The target was the PqqD family peptide modification chaperone from Terriglobus albidus.

Target sequence: MFSAEGGSMSSDSMSPDSMSPDSMTPDSIPQMTPGYRLHPTQDVVLIPEGVLELSGPSRDILLEVDGRRTVREIVHNLAAKYEGADENEMLDDVVALLGRLAERGVLQG

Starting antibody Fv, numbered sequentially along each chain: VH: EVQLQQSGPELEKPGASVKISCKASGYSFTWYNMNWVKQSNGKSLEWIGNINVGNGKTSYNQKFKGRATLTVDKSSSTAYMQLKSLTSEDSAVYYCARKASLAKPGLYWGQGTTLTVSS VL: DIQMTQSPASLSASVGETVTITCRASKNILDDLAWYQQKQGKSPQLLVYNADNLEEGVPSRFSGSGSGTQFSLKINSLQPEDFGSYYCQHDLVTPLTFGGGTKLEIK

In silico complex, binder last:
């Protein structure tokens, strides 16, 4: 059980490329690992062994992850929701968060 | 640069309430949750709770649930913590603290607000 | 709740010495651990995140290590400005919890 901002994973996708902390970039196209789902109403990700807790904007970010848009496109869409947000600051933060989640097998890209 | 400026020291009597403010600057206020932490006797650190600045959703440490209330005013970039039914055990320094980033554990802290509760 | 057990509670050492502070989590927290320094009368300042990454501006004489349930903060060649209190903290899940602190006294 973990927070999406720095939580742990109870299982992984076993892709060697998903183990690299440097693989996520603004041009990556992330998607949820099969078997992992965002809960429809709660701030958690559903995993085979239970749930992973999310915090901060992590749910909003993961709602945009669809296997079709780049991280940059996701951040651009999110910027309208966060009054006064600096899109470049958001981009750096989202790249880092998604990279950590990918290391933990929650998503791939 | 991230800055969290807290309101000044408070002196209260048992049974009163107090409201501490935390004005944020230098970052996108709505992007990060705001945390509150109590430091007792200059030593023990206890997480009180946090608030999602964007939507107002709160999470509380069970020890403080029912006595602490976290709110935000987005127009002034200010977070608030109210603590009611004060006792001498509430005498402490209270901090607001923002996550350093979404990806990593760690907090950036305000300067602290000293609360003294005495009869 | 995840309990963080920090030791020692206090430590005296001379300038130039090397010291190590340890932190044990009651459950596996992977590398979701931060270290803080708190000087007398000041707020905590982030030193280390993700167990072993130095925050920007932190002198290289500080280093963190560990994963899972056992973590250490090492300070090489202690300087006079290093005295104060040190805390570990996890944020794997809520509630966030802190170690009990280590007061480092110089000399």
């Amino acid at each position: 059980m973990f927070s999406a901002e720095g939580g742990s994973m109870s299982s992984d996708s076993m892709s060697p490329d998903s183990m690299s902390p440097d693989s996520m970039t603004p041009d990556s196209i992330p998607q949820m690992t099969p078997g992992y789902r965002l809960h429809p109403t709660q701030d958690v990700v559903l995993i085979p062994e239970g749930v992973l807790e999310l915090s901060g904007p992590s749910r909003d970010i993961l709602l945009e992850v669809d296997g079709r848009r780049t991280v940059r496109e996701i951040v651009h869409n999110l910027a309208a929701k966060y009054e006064g947000a600096d899109e470049n600051e958001m981009l750096d933060d989202v790249v880092a968060l998604l990279g950590r989640l990918a290391e933990r097998g929650v998503l791939q890209g | 640069e991230v800055q969290l400026q807290q309101s000044g020291p408070e002196l209260e009597k048992p049974g009163a309430s107090v409201k501490i403010s935390c004005k944020a600057s230098g970052y996108s206020f709505t992007w990060y949750n705001m945390n509150w932490v109590k430091q007792s006797n200059g030593k023990s650190l206890e997480w009180i709770g946090n608030i999602n600045v964007g939507n107002g959703k709160t999470s509380y440490n069970q020890k403080f649930k029912g006595r602490a209330t976290l709110t935000v005013d987005k127009s002034s970039s200010t977070a608030y913590m109210q603590l009611k039914s004060l006792t001498s055990e509430d005498s402490a320094v209270y901090y607001c603290a923002r996550k350093a980033s979404l990806a990593k554990p760690g907090l950036y802290w305000g300067q602290g607000t000293t609360l003294t509760v005495s009869s | 709740d995840i309990q963080m057990t920090q030791s020692p509670a206090s430590l005296s050492a001379s300038v130039g010495e090397t010291v190590t502070i340890t932190c044990r989590a009651s459950k596996n927290i992977l590398d979701d651990l931060a270290w803080y320094q708190q000087k007398q009368g000041k707020s905590p300042q982030l030193l280390v995140y993700n167990a072993d990454n130095l925050e920007e501006g932190v002198p290289s004489r500080f280093s963190g290590s560990g994963s899972g349930t056992q973590f250490s903060l090492k300070i090489n060649s202690l300087q006079p400005e290093d005295f104060g209190s040190y805390y570990c903290q996890h944020d794997l899940v809520t509630p966030l919890t802190f170690g009990g602190g280590t007061k480092l006294e110089i000399k």

All structures and binding outcomes here were computed from models of the complex, and none was measured.

## Trial 1

With heavy-chain Ser28Tyr and Leu102Thr, predicted affinity fell sharply. Ser28 in CDR-H1 had rested against target Ala85 and hydrogen-bonded to Glu89 and the Asp86 backbone. Leu102 in CDR-H3 had packed against target Pro57, Asp93 and Leu97, with a backbone hydrogen bond to Asp93. The mutant could not be placed reliably, so either tyrosine's bulk or threonine's smaller greasy surface could have been responsible.

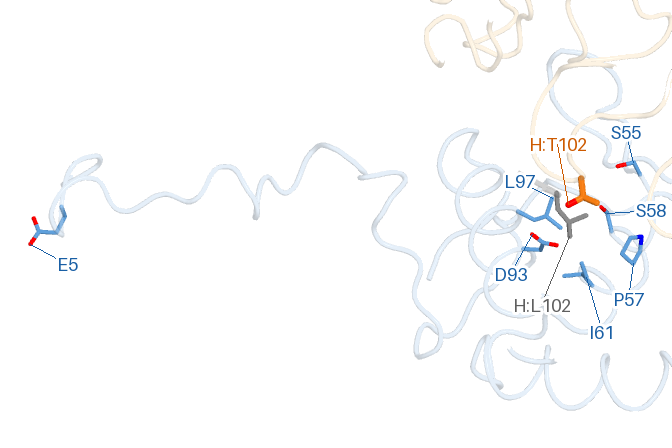
Heavy-chain Leu102Thr near target Pro57, Asp93 and Leu97, with the old side chain gray, the new one orange and target residues blue. Here and below, any dashes link polar atoms that lie close in one sampled model; the text follows the consensus of the predictions, so the two can differ.

## Trial 2

Heavy-chain Tyr32Asn with light-chain Asp32Arg left predicted affinity about level, and the baseline stayed. Tyr32 had packed against and hydrogen-bonded to target Asp93, whereas asparagine found no stable partner. Asp32 in CDR-L1 had formed salt bridges with target Arg100 and Arg104, but arginine only grazed Arg104. The binder shifted, and the contacts did not explain why these losses cost so little.

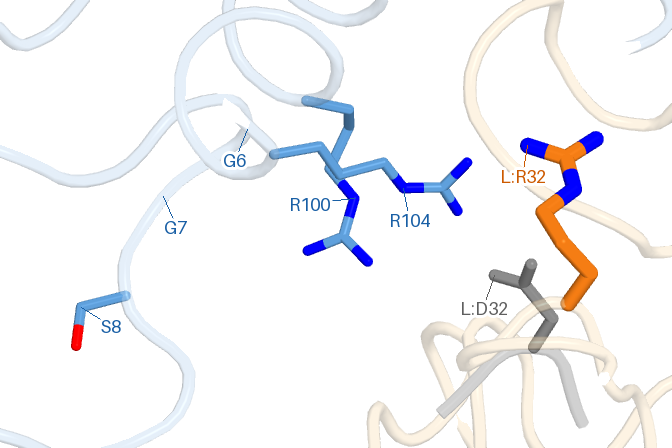
Light-chain Asp32Arg with target Arg100 and Arg104.

## Trial 3

Heavy-chain Tyr27Leu plus light-chain Leu30Ile came out behind in the prediction. The light touch at heavy-chain 27 moved from target Glu89 to Gly84, while light-chain 30 skimmed target Arg104 before and after. The pose also moved, so the tyrosine ring may have helped to shape CDR-H1, though the mutations were not separated.

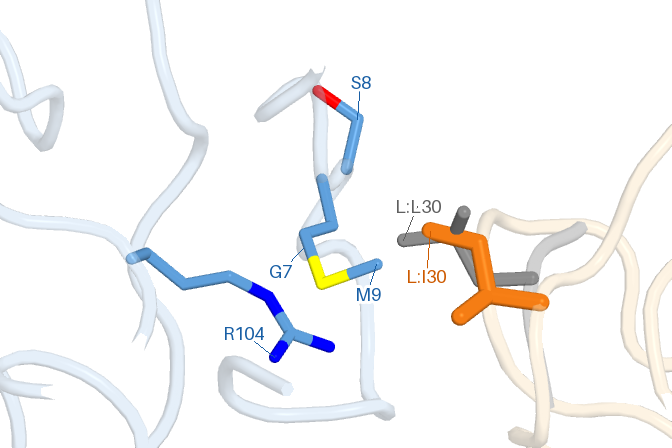
Light-chain Leu30Ile beside target Arg104.

## Trial 4

Light-chain Leu92Glu and Thr94Ser, both in CDR-L3, made no real difference to predicted affinity and were not kept. Neither leucine nor glutamate at 92 held a lasting target contact. Serine lost the backbone hydrogen bond from Thr94 to target Glu53, suggesting that this bond was dispensable.

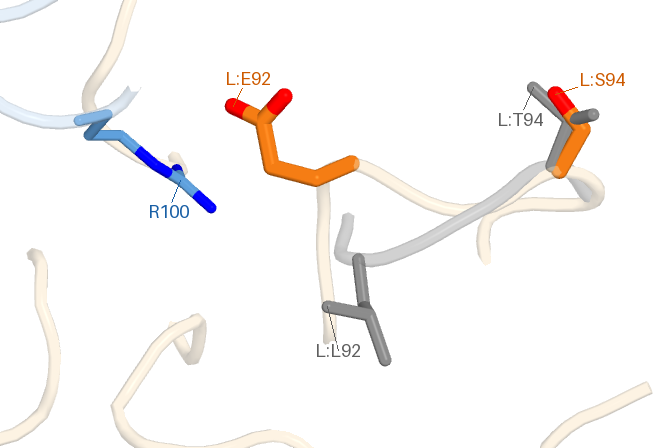
Light-chain Leu92Glu and Thr94Ser with target Arg100, the old binder overlaid on the new pose.

## Trial 5

Predicted affinity fell with heavy-chain Ser28Asp and light-chain Asp31Trp. Asp28 gave up serine's contacts with target Ala85, Asp86 and Glu89 for Tyr82 and the Glu83 backbone. Light-chain 31 traded a salt bridge with target Arg100 for packing against Met19.

As the binder moved, heavy-chain Ser101 gained a hydrogen bond to target Asp93, but light-chain Asp32 lost target Arg104 and light-chain Thr94 lost target Glu53. Adding negative charge beside an acidic loop and removing it beside arginines could each have hurt.

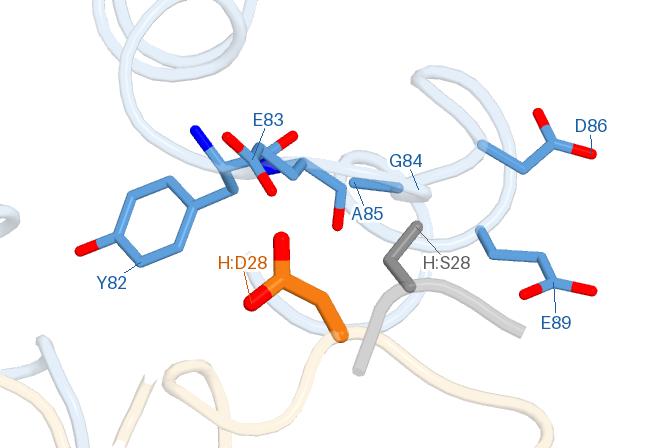
Heavy-chain Ser28Asp with target Tyr82, Glu83, Ala85, Asp86 and Glu89.

## Trial 6

Heavy-chain Tyr32Glu together with light-chain Leu30Asn lowered predicted affinity. Glu32 lost tyrosine's hold on target Asp93, and Asn30 lost leucine's faint contact with target Arg104. In the altered pose, light-chain Asp32 also lost its salt bridge to target Arg100. Since the neutral asparagine at heavy-chain 32 had been tolerated, repulsion from Asp93 was plausible, but the light-chain mutation could also have contributed.

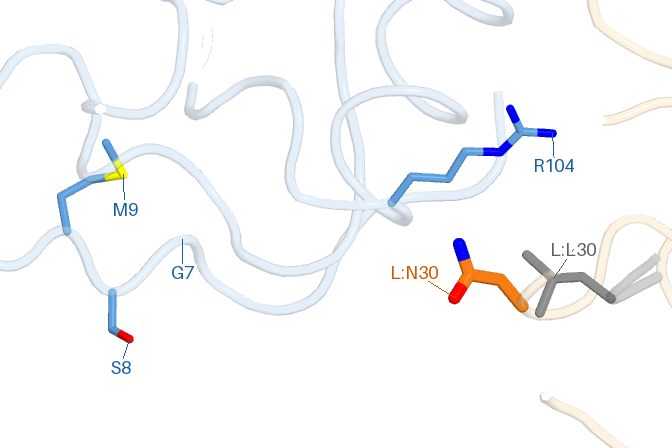
Light-chain Leu30Asn near target Arg104.

## Trial 7

The design carrying heavy-chain Tyr27Asn and Trp31Ile came out far behind in the prediction. Tyr27 had only brushed target Glu89, but Trp31 had nestled among target Pro57, Ile61, Tyr82, Met90 and Val94 while hydrogen-bonding to Asp93. No trustworthy pose remained. Isoleucine has neither the broad ring nor the NH donor of tryptophan, making it a likely culprit, although replacing Tyr27 had accompanied a decline before.

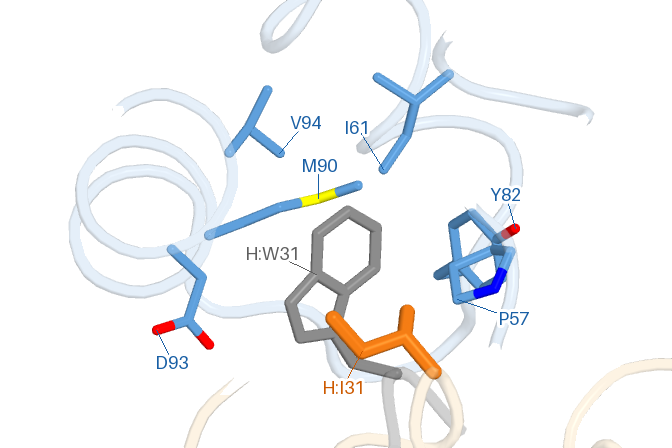
Heavy-chain Trp31Ile with target Pro57, Ile61, Tyr82, Met90, Asp93 and Val94.

## Trial 8

Heavy-chain Ser101Arg raised predicted affinity and became the baseline. Both side chains made only marginal contact with target Asp93, and the pose shifted enough to break the backbone hydrogen bond from light-chain Thr94 to target Glu53. A positive charge may have suited the acidic surroundings, but no new salt bridge appeared to explain the gain.

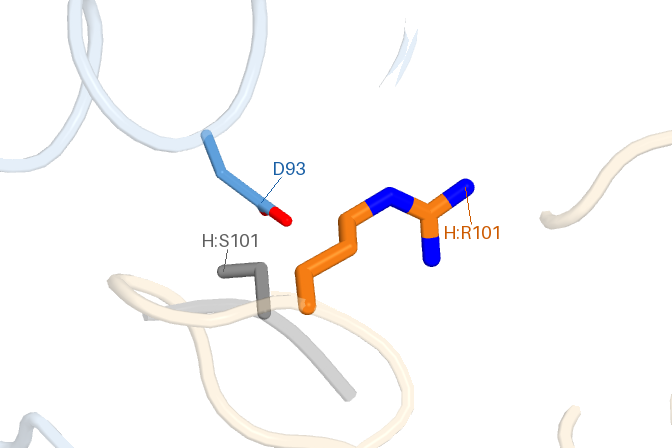
Heavy-chain Ser101Arg near target Asp93.

## Trial 9

Predicted affinity held roughly steady with heavy-chain Asn33Val and light-chain Leu30Ile, so the baseline stood. Asn33 had grazed target Ser55 and Gly56, while valine grazed only Gly56. Ile30 came just within reach of target Arg104.

With the pose adjusted, heavy-chain Ser28 exchanged its hydrogen bond to the target Glu83 backbone for bonds to Glu89 and the Asp86 backbone, and heavy-chain Thr30 took over at Glu83. Heavy-chain Leu102 lost its backbone bond to target Asp93. These changes may have cancelled out.

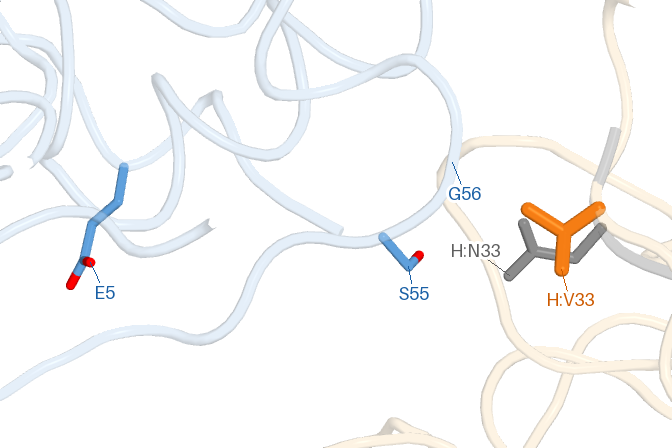
Heavy-chain Asn33Val beside target Ser55 and Gly56.

## Trial 10

Heavy-chain Asn33Ser and Ala103Leu brought a steep fall in predicted affinity. Ser33 gained a hydrogen bond to the target Gly56 backbone. Ala103 had sat against target Ala96 and Leu97, whereas leucine met Leu97 and Leu101 and made a backbone hydrogen bond to Arg100.

Heavy-chain Lys104 and light-chain Val93 gained packing on target Arg100 and Glu53, respectively, but heavy-chain Leu102 lost its backbone bond to target Asp93. The larger residue at 103 may have pushed CDR-H3 out of a better fit on the helix, though it was not tested alone.

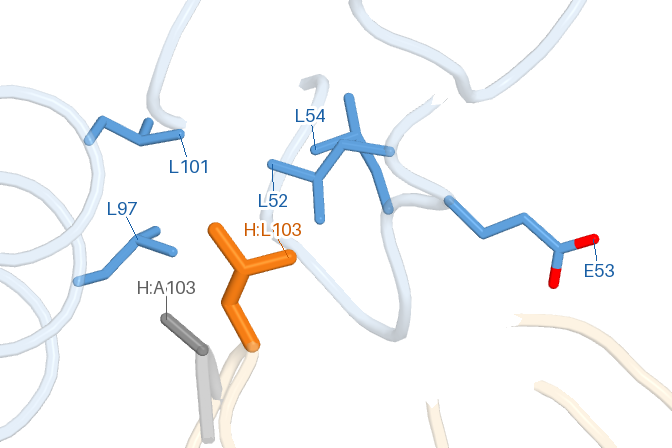
Heavy-chain Ala103Leu with target Leu97 and Leu101, the old binder overlaid on the new pose.

## Trial 11

Heavy-chain Asn33Val by itself finished about even in the prediction, leaving the baseline in place. The pose moved, and valine again kept a slight contact with target Gly56 while losing Ser55. Asparagine's amide apparently contributed little here.

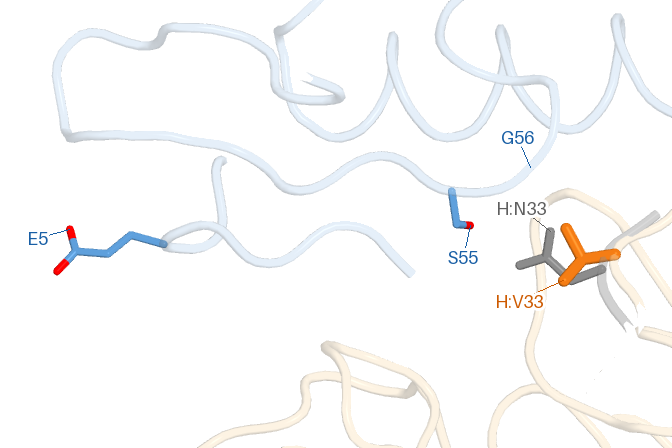
Heavy-chain Asn33Val with target Ser55 and Gly56.

## Trial 12

Heavy-chain Leu102Phe with light-chain Leu96Tyr came out far behind in the prediction. Phenylalanine retained packing on target Pro57, Asp93 and Leu97 and reached Ile61, but lost the backbone hydrogen bond to Asp93. Tyr96 brushed target Glu53, where leucine had made no lasting contact.

In the shifted complex, heavy-chain Trp31 lost target Ile61 and Val94, and heavy-chain Ser28 lost target Ala85. Phe102 may have crowded the tryptophan out of their shared hydrophobic patch, though Tyr96 could also have disturbed the fit.

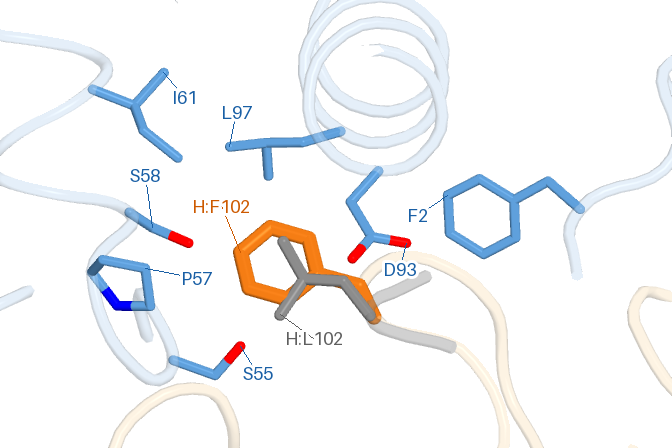
Heavy-chain Leu102Phe with target Pro57, Ile61, Asp93 and Leu97.

## Trial 13

Predicted affinity rose with heavy-chain Arg101Ser and Pro105Ser, and this design became the baseline. Position 101 still only skimmed target Asp93, and neither residue at 105 held a target contact. As the pose changed, heavy-chain Ser28 moved from the target Glu83 backbone to hydrogen bonds with Glu89 and the Asp86 backbone, while heavy-chain Tyr32 let go of target Asp93.

Because 101 had reverted, Pro105Ser was the only difference from the starting design, which this one now surpassed in the prediction. Removing proline's backbone constraint may have let CDR-H3 settle better.

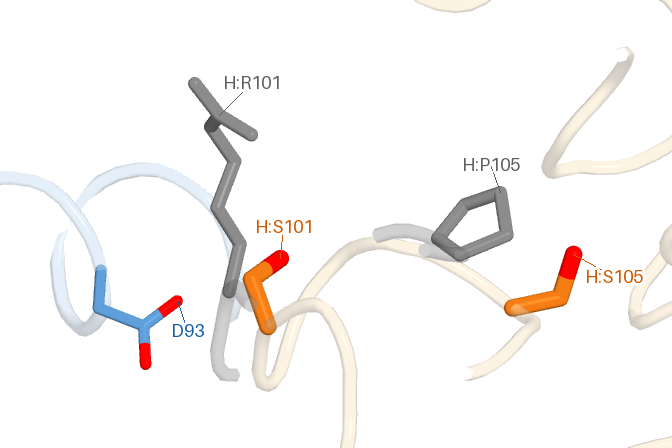
Heavy-chain Arg101Ser and Pro105Ser with target Asp93.

## Trial 14

With heavy-chain Ser28Val and Asn33Lys, predicted affinity dropped a long way. Valine still packed on target Ala85 but, lacking a hydroxyl, kept none of the hydrogen bonds to Asp86 and Glu89. Lys33 replaced asparagine's faint contacts with a salt bridge to target Asp43 and a hydrogen bond to the Leu54 backbone.

The binder shifted: heavy-chain Thr30 lost target Glu83, heavy-chain Tyr32 moved from target Glu89 to Asp93, and heavy-chain Lys99 met target Ser55. The new contacts seemingly could not make up for the disrupted CDR-H1 network, which either mutation might have upset.

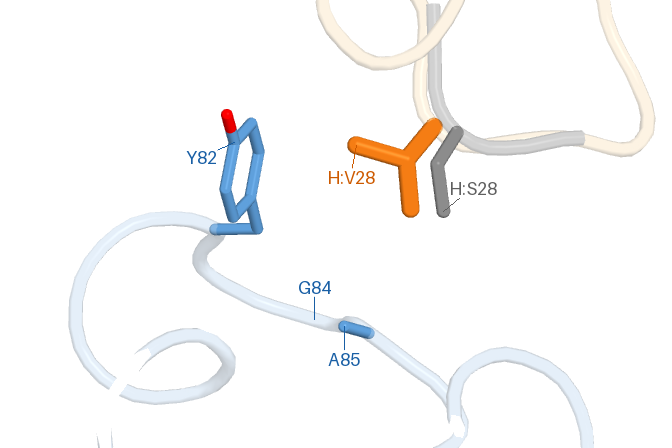
Heavy-chain Ser28Val with target Tyr82, Gly84 and Ala85, the old binder overlaid on the new pose.

## Trial 15

Light-chain Leu30Ile and Leu92Gln left predicted affinity essentially unchanged and were not carried forward. Isoleucine packed against target Arg104 as leucine now did. Gln92 lightly touched target Leu52 as well as Glu53, which leucine had already grazed. With Leu30Ile tolerated again, Tyr27Leu looked the likelier cause of the fall in trial 3.

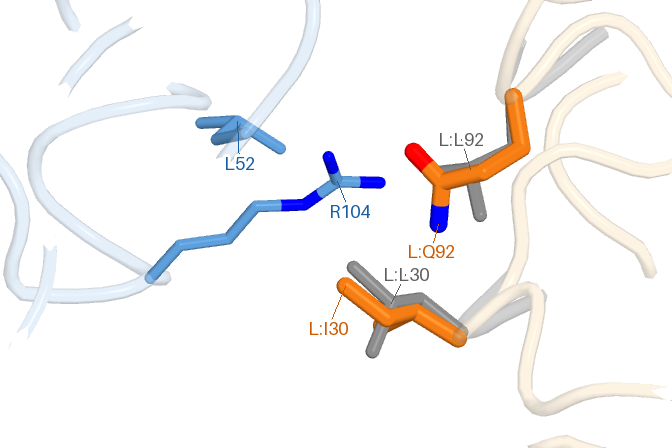
Light-chain Leu92Gln and Leu30Ile with target Leu52 and Arg104.

## Trial 16

Heavy-chain Asn33Val plus light-chain Leu92Phe came out ahead in the prediction, and both entered the baseline. Val33 again just touched target Gly56. Phe92 replaced leucine's glancing contact with target Glu53 by packing on Leu52, and heavy-chain Thr30 gained packing against target Glu83.

Asn33Val alone had been neutral on an earlier baseline, which pointed to the phenylalanine, although it was not tested separately. Its ring plausibly covered a hydrophobic strand residue that leucine, glutamate and glutamine had not engaged well.

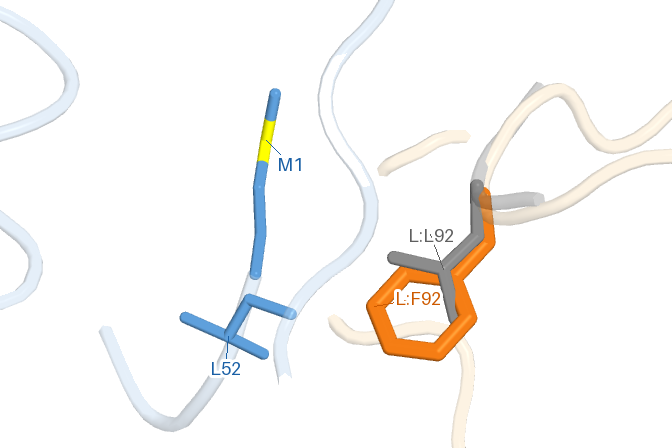
Light-chain Leu92Phe with target Met1 and Leu52.

## Trial 17

Light-chain Asp31Asn produced no appreciable change in predicted affinity, and the baseline was retained. Salt bridges to target Arg100 and Arg104 became hydrogen bonds, and heavy-chain Trp31 gained packing on target Asp93. A similarly sized neutral acceptor seemed sufficient, perhaps because light-chain Asp32 still supplied a negative charge nearby.

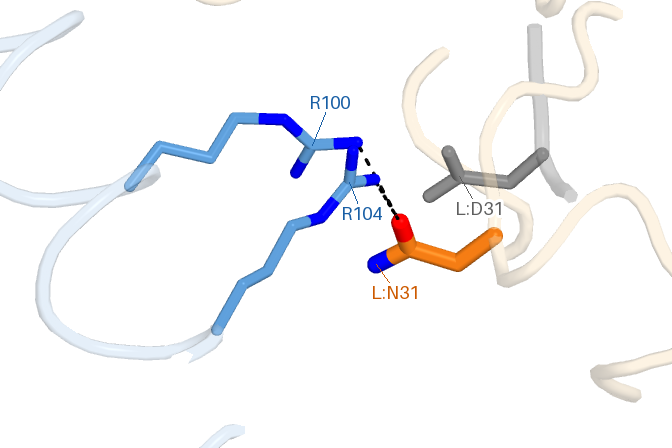
Light-chain Asp31Asn with target Arg100 and Arg104.

## The resulting design

The best design came from trial 16 and carried heavy-chain Asn33Val and Pro105Ser with light-chain Leu92Phe. Its interface was modelled with confidence, and its predicted affinity was far above that of the starting design.

Final sequence: VH: EVQLQQSGPELEKPGASVKISCKASGYSFTWYVMNWVKQSNGKSLEWIGNINVGNGKTSYNQKFKGRATLTVDKSSSTAYMQLKSLTSEDSAVYYCARKASLAKSGLYWGQGTTLTVSS VL: DIQMTQSPASLSASVGETVTITCRASKNILDDLAWYQQKQGKSPQLLVYNADNLEEGVPSRFSGSGSGTQFSLKINSLQPEDFGSYYCQHDFVTPLTFGGGTKLEIK

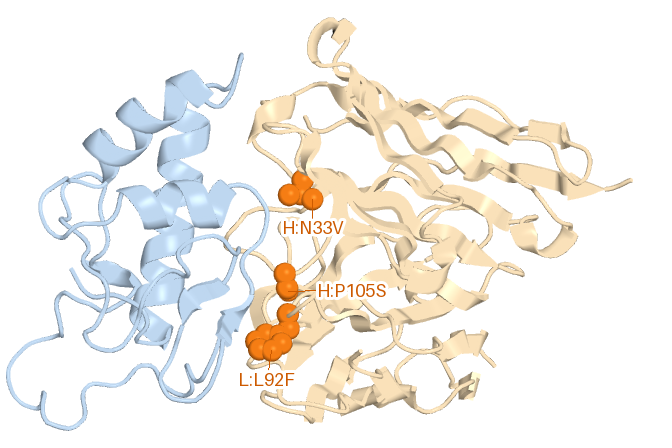
The whole final complex, with the target pale blue, the binder pale orange and side chains that differ from the start as orange spheres.

The predictions favored a hydrophobic core of heavy-chain Trp31 and Leu102 against the target's helices around Pro57, Ile61, Val94 and Leu97, each also hydrogen-bonding to Asp93, with a small heavy-chain Ala103 against target Ala96. Beside it, they favored a small hydroxyl at heavy-chain 28 for target Asp86 and Glu89, with heavy-chain Thr30 and Tyr32 meeting target Glu83 and Glu89. Heavy-chain Lys57 paired with target Asp43 but was never varied. Away from the target, serine was preferred to proline at heavy-chain 105.

On the light chain, the best model placed Asp31, Asp32 and Asn50 at the target's Arg100 and Arg104 patch, though asparagine served at 31 and even arginine was tolerated at 32 in one pair. An aromatic ring at light-chain 92 appeared to suit target Leu52.

The predictions disfavored designs that replaced heavy-chain Tyr27, Ser28 or Trp31, resized Leu102, enlarged Ala103 or put an acid at heavy-chain 32. All of those mutations came in pairs, so individual blame remained uncertain, but new contacts repeatedly failed to compensate when the existing fit was disturbed.